# Shaping a nanobody against a bacterial archease

The target is a bacterial archease domain-containing protein, and the binder is a 114-residue nanobody, numbered sequentially along its chain.

Target sequence: MTIKKPRYELLDHTADMGMAVNSSGLQELFKQAAAAMLDIILENPPKGKGRKIRVSLEGADLTDLMVRWLGEILYMLQGDGLVVTDIEFEHLTSVSLRAVAQTVPFKPGIHIIRHEIKAVTYHQSLVSQDGTGWKTKIIFDM

Starting nanobody: QVQLVESGGGLVQAGGSLRLSCAASGSTGSIRMAGWYRQAPGKQRELVAAINSADRTYYADSVKGRFTLSRDNAKNTVYLQMNSLKPEDTAVYYCNVLRYESYWGQGTQVTVSS

In silico complex, binder last:
Amino acid sequence: MTIKKPRYELLDHTADMGMAVNSSGLQELFKQAAAAMLDIILENPPKGKGRKIRVSLEGADLTDLMVRWLGEILYMLQGDGLVVTDIEFEHLTSVSLRAVAQTVPFKPGIHIIRHEIKAVTYHQSLVSQDGTGWKTKIIFDM
Amino acid sequence: QVQLVESGGGLVQAGGSLRLSCAASGSTGSIRMAGWYRQAPGKQRELVAAINSADRTYYADSVKGRFTLSRDNAKNTVYLQMNSLKPEDTAVYYCNVLRYESYWGQGTQVTVSS
């Protein structure tokens, strides 16, 4: 499944930058959060198929899992030079996930960095659910 | 395949110190993202401390100021220095290393007597 253009609210405070994402489903929330973070970083995030990478994470709760999930996506870009373009979940629970990520190489000079994110933080980060769906708030270290 | 070897646990009196270490072996390269989790009997596993690929650290409020996480990439090892230990810190401590997949140690028991 190709990731659609993400819908998110940019949180821009004097000390921190972050995002707020809402979705009707938990898997869609994790997909939208990843896409939103990449849209913040890259001016025009690339699309397409390339190297598939299996991601298998565990955490203490959904917030920990989301921070680790986004941290892994960020590391693929910064450490491995790979931009995630699509995500398929094999499973996602409150404490674990398995996914296959489609990636393409990041090409400096072609792919333009809009914002440099140093890290995904636990600071004020949250995943929650209410009667309208799933929400996440994530604060980045810039 | 990655193997994690945890060490440094044991029995200590309240106010004492322990240093946990977690050495990764196998073909992971340098440790980039890691964390320490703990689980007491009948309780949920909780995140104690984490370090990301940018060397930014996080500590649970219950351990902040008492525990220090560090990393030695040359030895593929992460450490948790635990000072001013309290009986509430009694748990099995698990190292977690992340590179596309989570790798867990077998756990090391920390027991803090009052």

The target's site combines a helical face running from D64 to D80, a strand from I53 to E58, and a patch around K118, Y122 and D141. All structures and binding outcomes here are computed, and none has been measured.

## N96Y and E101A

What do N96Y and E101A do together in CDR3? They are predicted to impair binding severely. Binder N96 normally hydrogen-bonds to target R68, and binder E101 rests against target S56. The candidate has no reliable pose, so neither swap can be singled out, and the starting design remains the running best.

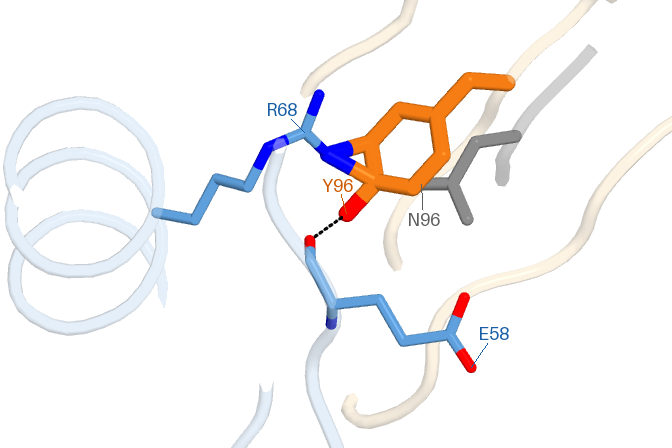
N96Y near target E58 and R68, with the old side chain gray, the new one orange and target residues blue. Throughout, dashed lines are the polar contacts of just the one model drawn; some don't hold up in repeat predictions, and the text doesn't count them.

## R32H and E101K

How does R32H in CDR1 fare alongside E101K in CDR3? This candidate comes out far ahead in the prediction and becomes the running best.

Binder H32 gives up arginine's salt bridge with target D80, but keeps contact with Y75, adds G71 and hydrogen-bonds to E72. Binder K101 only grazes target S56, while binder M33 and S53 lose their packing on the helix. Both swaps carry forward, and their separate effects are unknown.

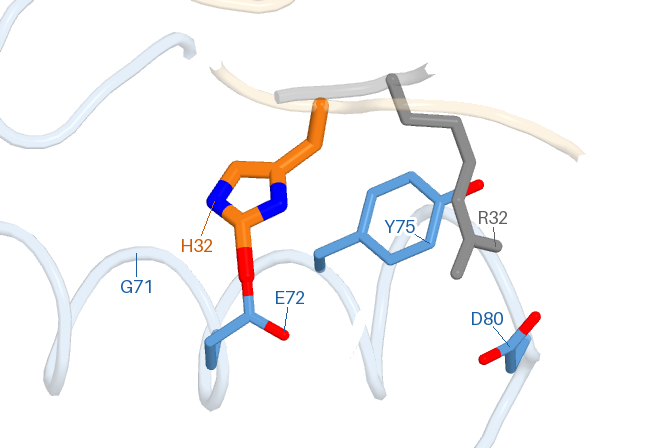
R32H with target G71, E72, Y75 and D80.

## S102E

What happens with S102E in CDR3? Predicted binding is greatly impaired, and serine stays.

Binder S102 pairs backbone to backbone with target S56 and hydrogen-bonds to the backbone of E58. Glutamate gains a salt bridge with target R68, but loses the S56 pairing and brings negative charge close to E58. Those costs probably outweigh the new bridge.

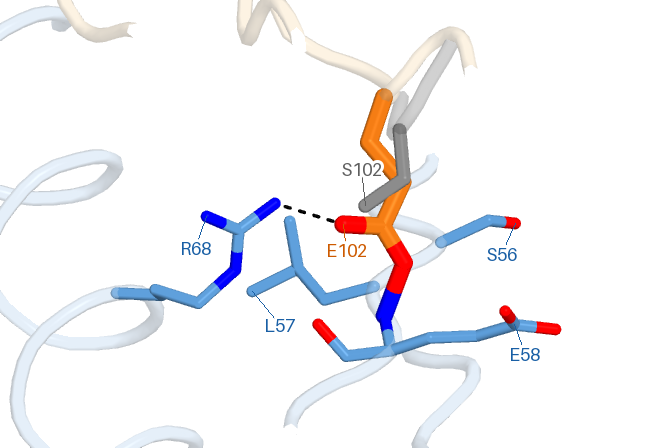
S102E with target S56, L57, E58 and R68.

## R99L

Where does R99L, also in CDR3, leave the design? It falls far behind in the prediction. Binder R99 forms a salt bridge with target D80, whereas leucine offers only a backbone hydrogen bond to E72. The acidic end of this helix appears to need a positive partner, and R99 is retained.

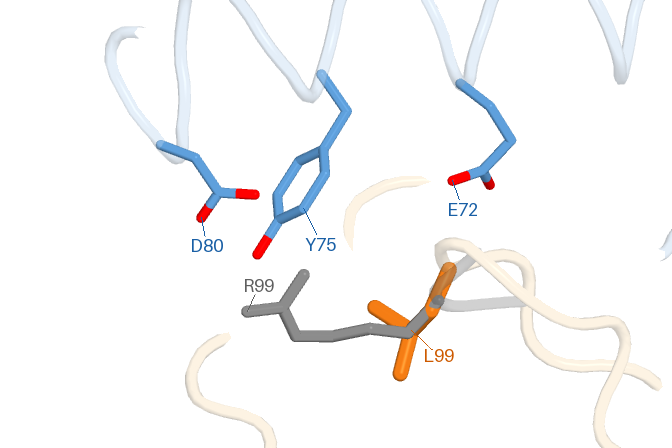
R99L with target E72, Y75 and D80.

## H32W

What is the effect of a larger CDR1 ring, through H32W? The swap is predicted to impair binding sharply, so histidine remains. Tryptophan still touches target G71 and Y75 and hydrogen-bonds to E72, now packing against E72 too. These contacts do not explain the drop, though the extra bulk may fit poorly.

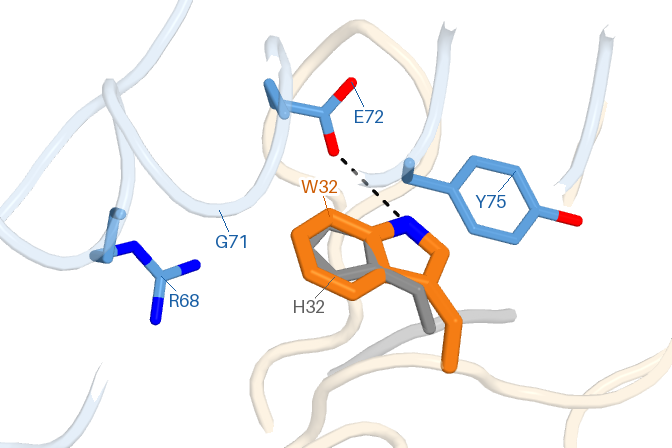
H32W with target R68, G71, E72 and Y75.

## L98Y and Y100K

How do the CDR3 swaps L98Y and Y100K compare with the running best? Together they come out far behind in the prediction and are dropped.

Binder Y98 keeps leucine's contacts with target L57 and E72 but loses R68. Binder Y100 nestles against target I53 and M76, hydrogen-bonds to D80, and uses its backbone to bond with S56 and E72. Lysine merely brushes target R54 and S56. That loss is a plausible cause, although neither swap is tested alone.

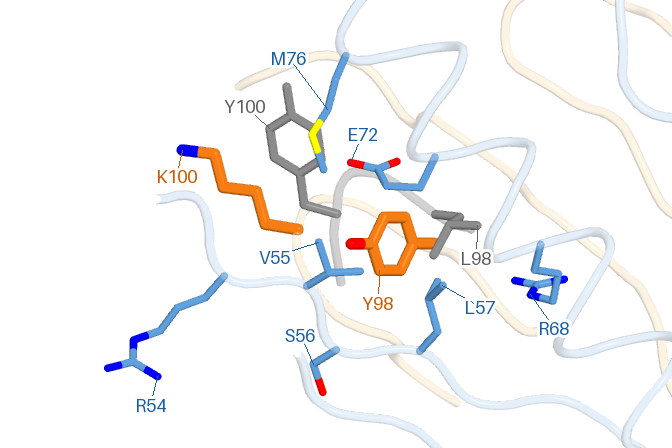
L98Y and Y100K with target R54, S56, L57, R68, E72 and M76.

## M33N

What does M33N change in CDR1? It is predicted to improve binding, and the candidate takes over as the running best.

Binder M33 hardly reaches target R68 and Y122. The shorter, polar asparagine hydrogen-bonds to target E72, and binder A54 now rests against target K118. A small hydrogen-bond donor seems to suit this acidic spot better than a loosely placed hydrophobic chain.

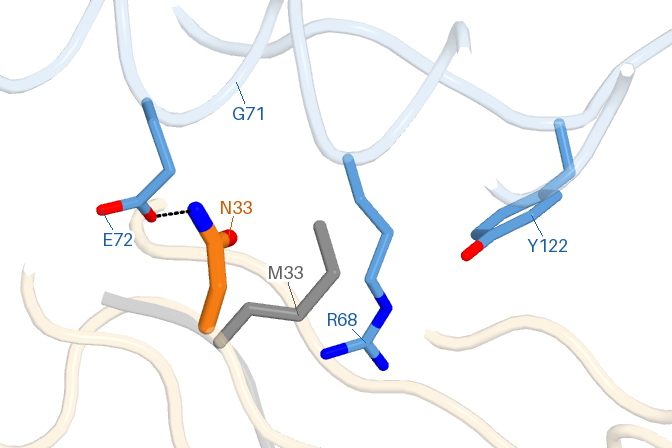
M33N with target R68, G71, E72 and Y122.

## G35L and Y100S

What follows from pairing G35L in CDR1 with Y100S in CDR3? The pair lands far behind in the prediction, and neither is kept.

No dependable pose emerges. Leucine adds bulk where binder G35 just skims target R68, and serine removes the ring that lies against target I53 and M76. Either could be responsible.

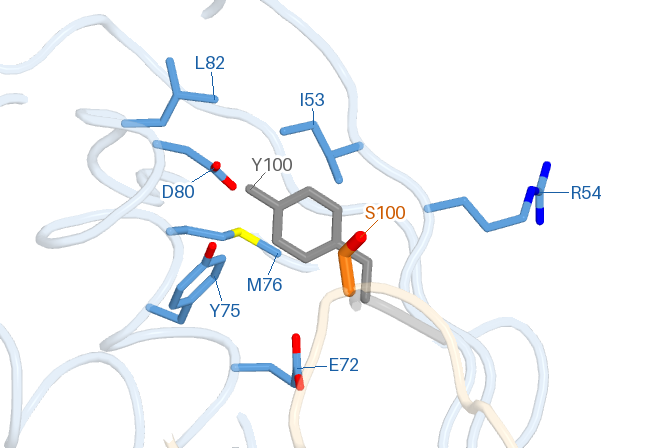
Y100S with target I53, E72, M76 and D80.

## S102R

How does a positive charge in CDR3, from S102R, perform? Predicted binding suffers badly, and serine stays. With no trustworthy pose, the new contacts are unknown. Serine fits against target S56, L57 and E58, where a long arginine might be crowded or repelled by nearby target R68.

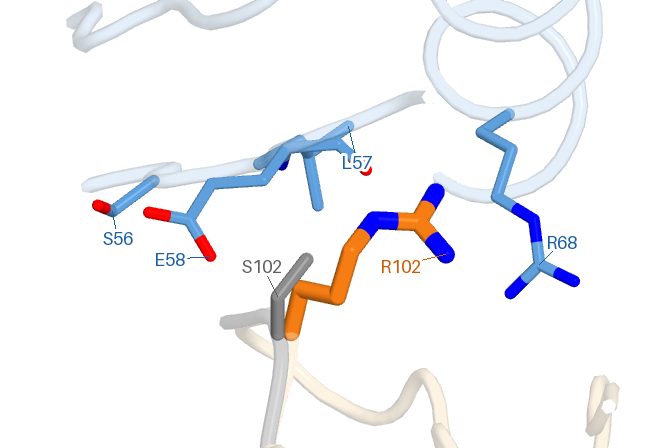
S102R laid onto the earlier design's pose, with target S56, L57, E58 and R68.

## H32L and S102D

What comes of combining H32L in CDR1 with S102D in CDR3? The candidate comes out behind in the prediction and is set aside.

Binder L32 still touches target Y75 but loses the hydrogen bond to E72. Binder D102 preserves serine's strand contacts and forms a salt bridge with target R68, yet sits close to the like-charged E58. Elsewhere, binder R45 gains a salt bridge with target E58, while binder Y37, A50 and A54 lose packing on target R68, Y122 and K118, respectively. The cost cannot be divided between the swaps.

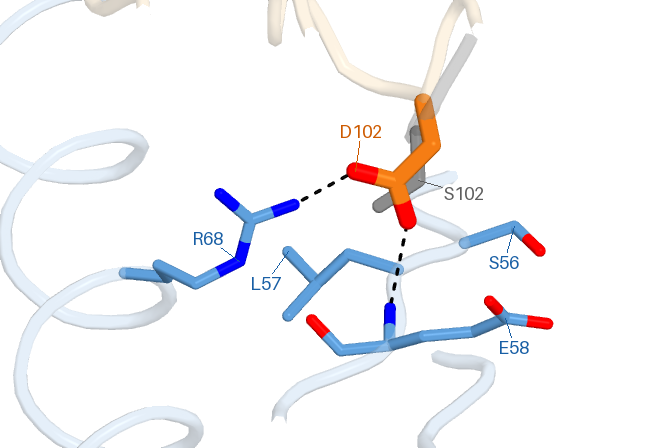
S102D with target S56, L57, E58 and R68.

## Y100W

What difference does Y100W make in CDR3? The candidate is about level in the prediction, so the running best keeps tyrosine.

Tryptophan reproduces the packing on target I53 and M76 and the hydrogen bonds to S56, E72 and D80. Binder K101 gains contact with target S56, while binder R99 loses contact with target Y75. Either large aromatic able to donate a hydrogen bond appears to serve here.

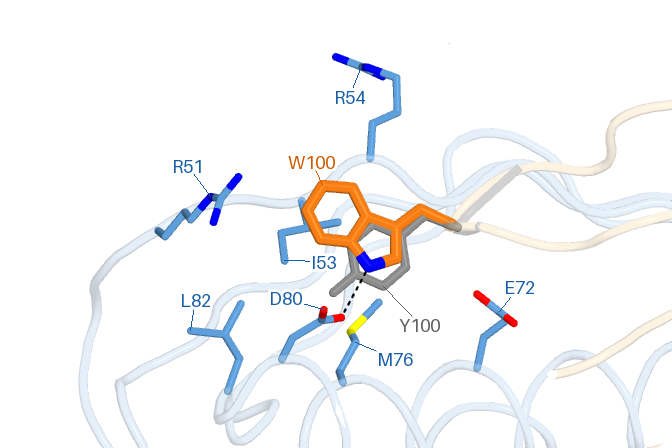
Y100W with target I53, E72, M76 and D80.

## N33F

How does the CDR1 swap N33F turn out? It is predicted to impair binding heavily and is discarded.

Phenylalanine lies against target R68 and Y122 but cannot make asparagine's hydrogen bond to E72. Binder Y37, A50 and A54 also lose packing, which suggests that the ring displaces neighbouring contacts.

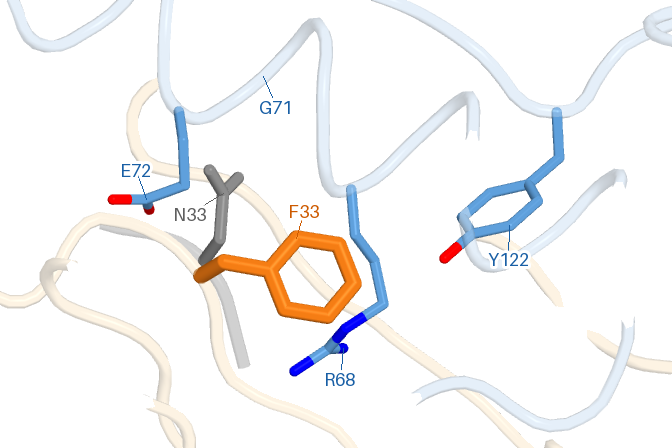
N33F with target R68, G71, E72 and Y122.

## N33R

What about N33R at the same position? It comes out far behind in the prediction, leaving asparagine in place.

Arginine touches target G71 and turns the hydrogen bond with E72 into a salt bridge. However, binder H32 shifts its hydrogen bond from target E72 to Y75, and binder A50 loses contact with target Y122. As methionine and phenylalanine also trail asparagine, small size probably matters along with polarity.

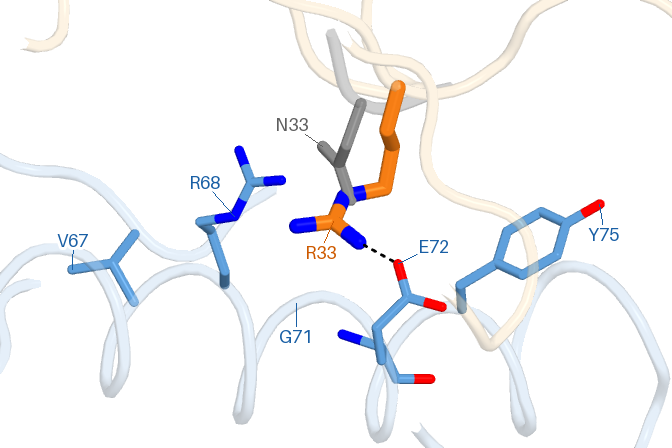
N33R with target R68, G71, E72 and Y75.

## Y58R

How does the design respond to Y58R in CDR2? Predicted binding is strongly impaired, so tyrosine stays.

Both side chains lie against target Y122, and arginine adds a hydrogen bond to its backbone, while binder A54 loses contact with target K118. The contacts hardly account for so large a drop, but an aromatic ring may be the better partner for target Y122.

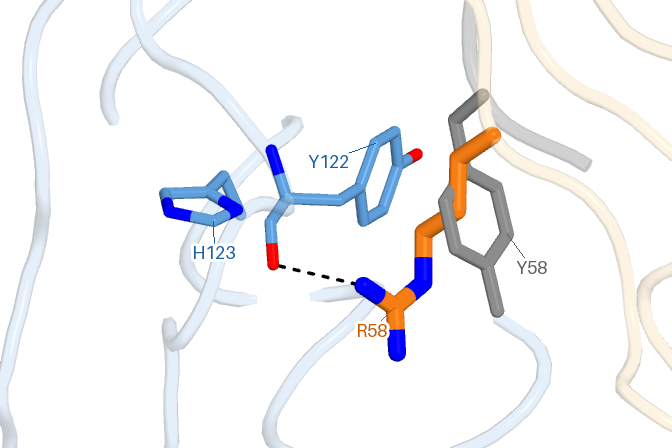
Y58R with target Y122 and H123.

## A34L and S102L

What results from A34L in CDR1 together with S102L in CDR3? This candidate ends up far behind in the prediction, and both swaps are dropped.

Binder A34 bonds through its backbone to target R68, which leucine scarcely touches. Binder L102 keeps the pairing with target S56 and rests on E58, but loses the L57 contact and the bond to E58's backbone. Binder K101 gains packing, while binder Y37 and A54 lose some. Added bulk at either position could be the cause.

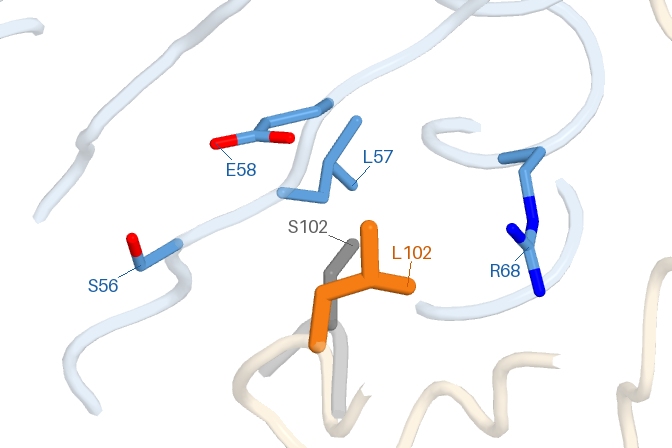
S102L with target S56, L57, E58 and R68.

## The resulting design

The best design overall carries R32H, M33N and E101K. It comes out far ahead of the start in the prediction, with a confidently modelled interface.

Final nanobody: QVQLVESGGGLVQAGGSLRLSCAASGSTGSIHNAGWYRQAPGKQRELVAAINSADRTYYADSVKGRFTLSRDNAKNTVYLQMNSLKPEDTAVYYCNVLRYKSYWGQGTQVTVSS

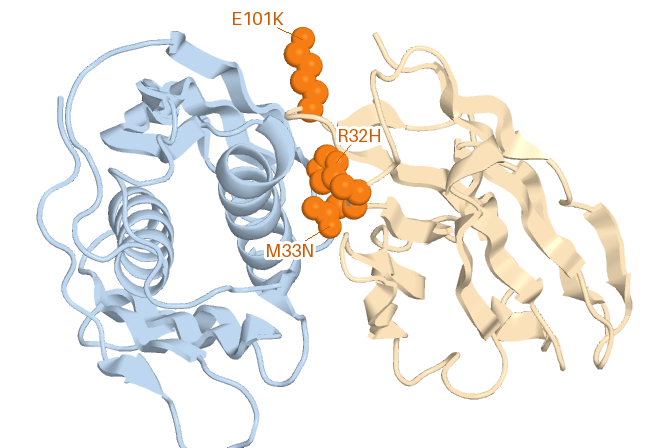
The whole final complex, with the target pale blue, the binder pale orange and side chains that differ from the start as orange spheres.

## What this target wants

Along the target's helix, the predictions favor compact hydrogen-bonding side chains facing E72, namely binder H32 and N33, and a positive charge facing D80, supplied by binder R99. They favor tyrosine or tryptophan at binder position 100, against target I53 and M76. Beside the target's strand, they favor a small, neutral serine at binder position 102, and against target Y122, a tyrosine at binder position 58.

Binder A34, Y37 and N96 hold target R68, binder W104 meets target E58, and binder R56 pairs with target D141, although none of these is tested alone.

The predictions disfavor bulky replacements at binder positions 32, 33 and 102, and removal of the charge at 99. They also caution against adding a salt bridge at the expense of backbone pairing or a neighbour's hydrogen bond.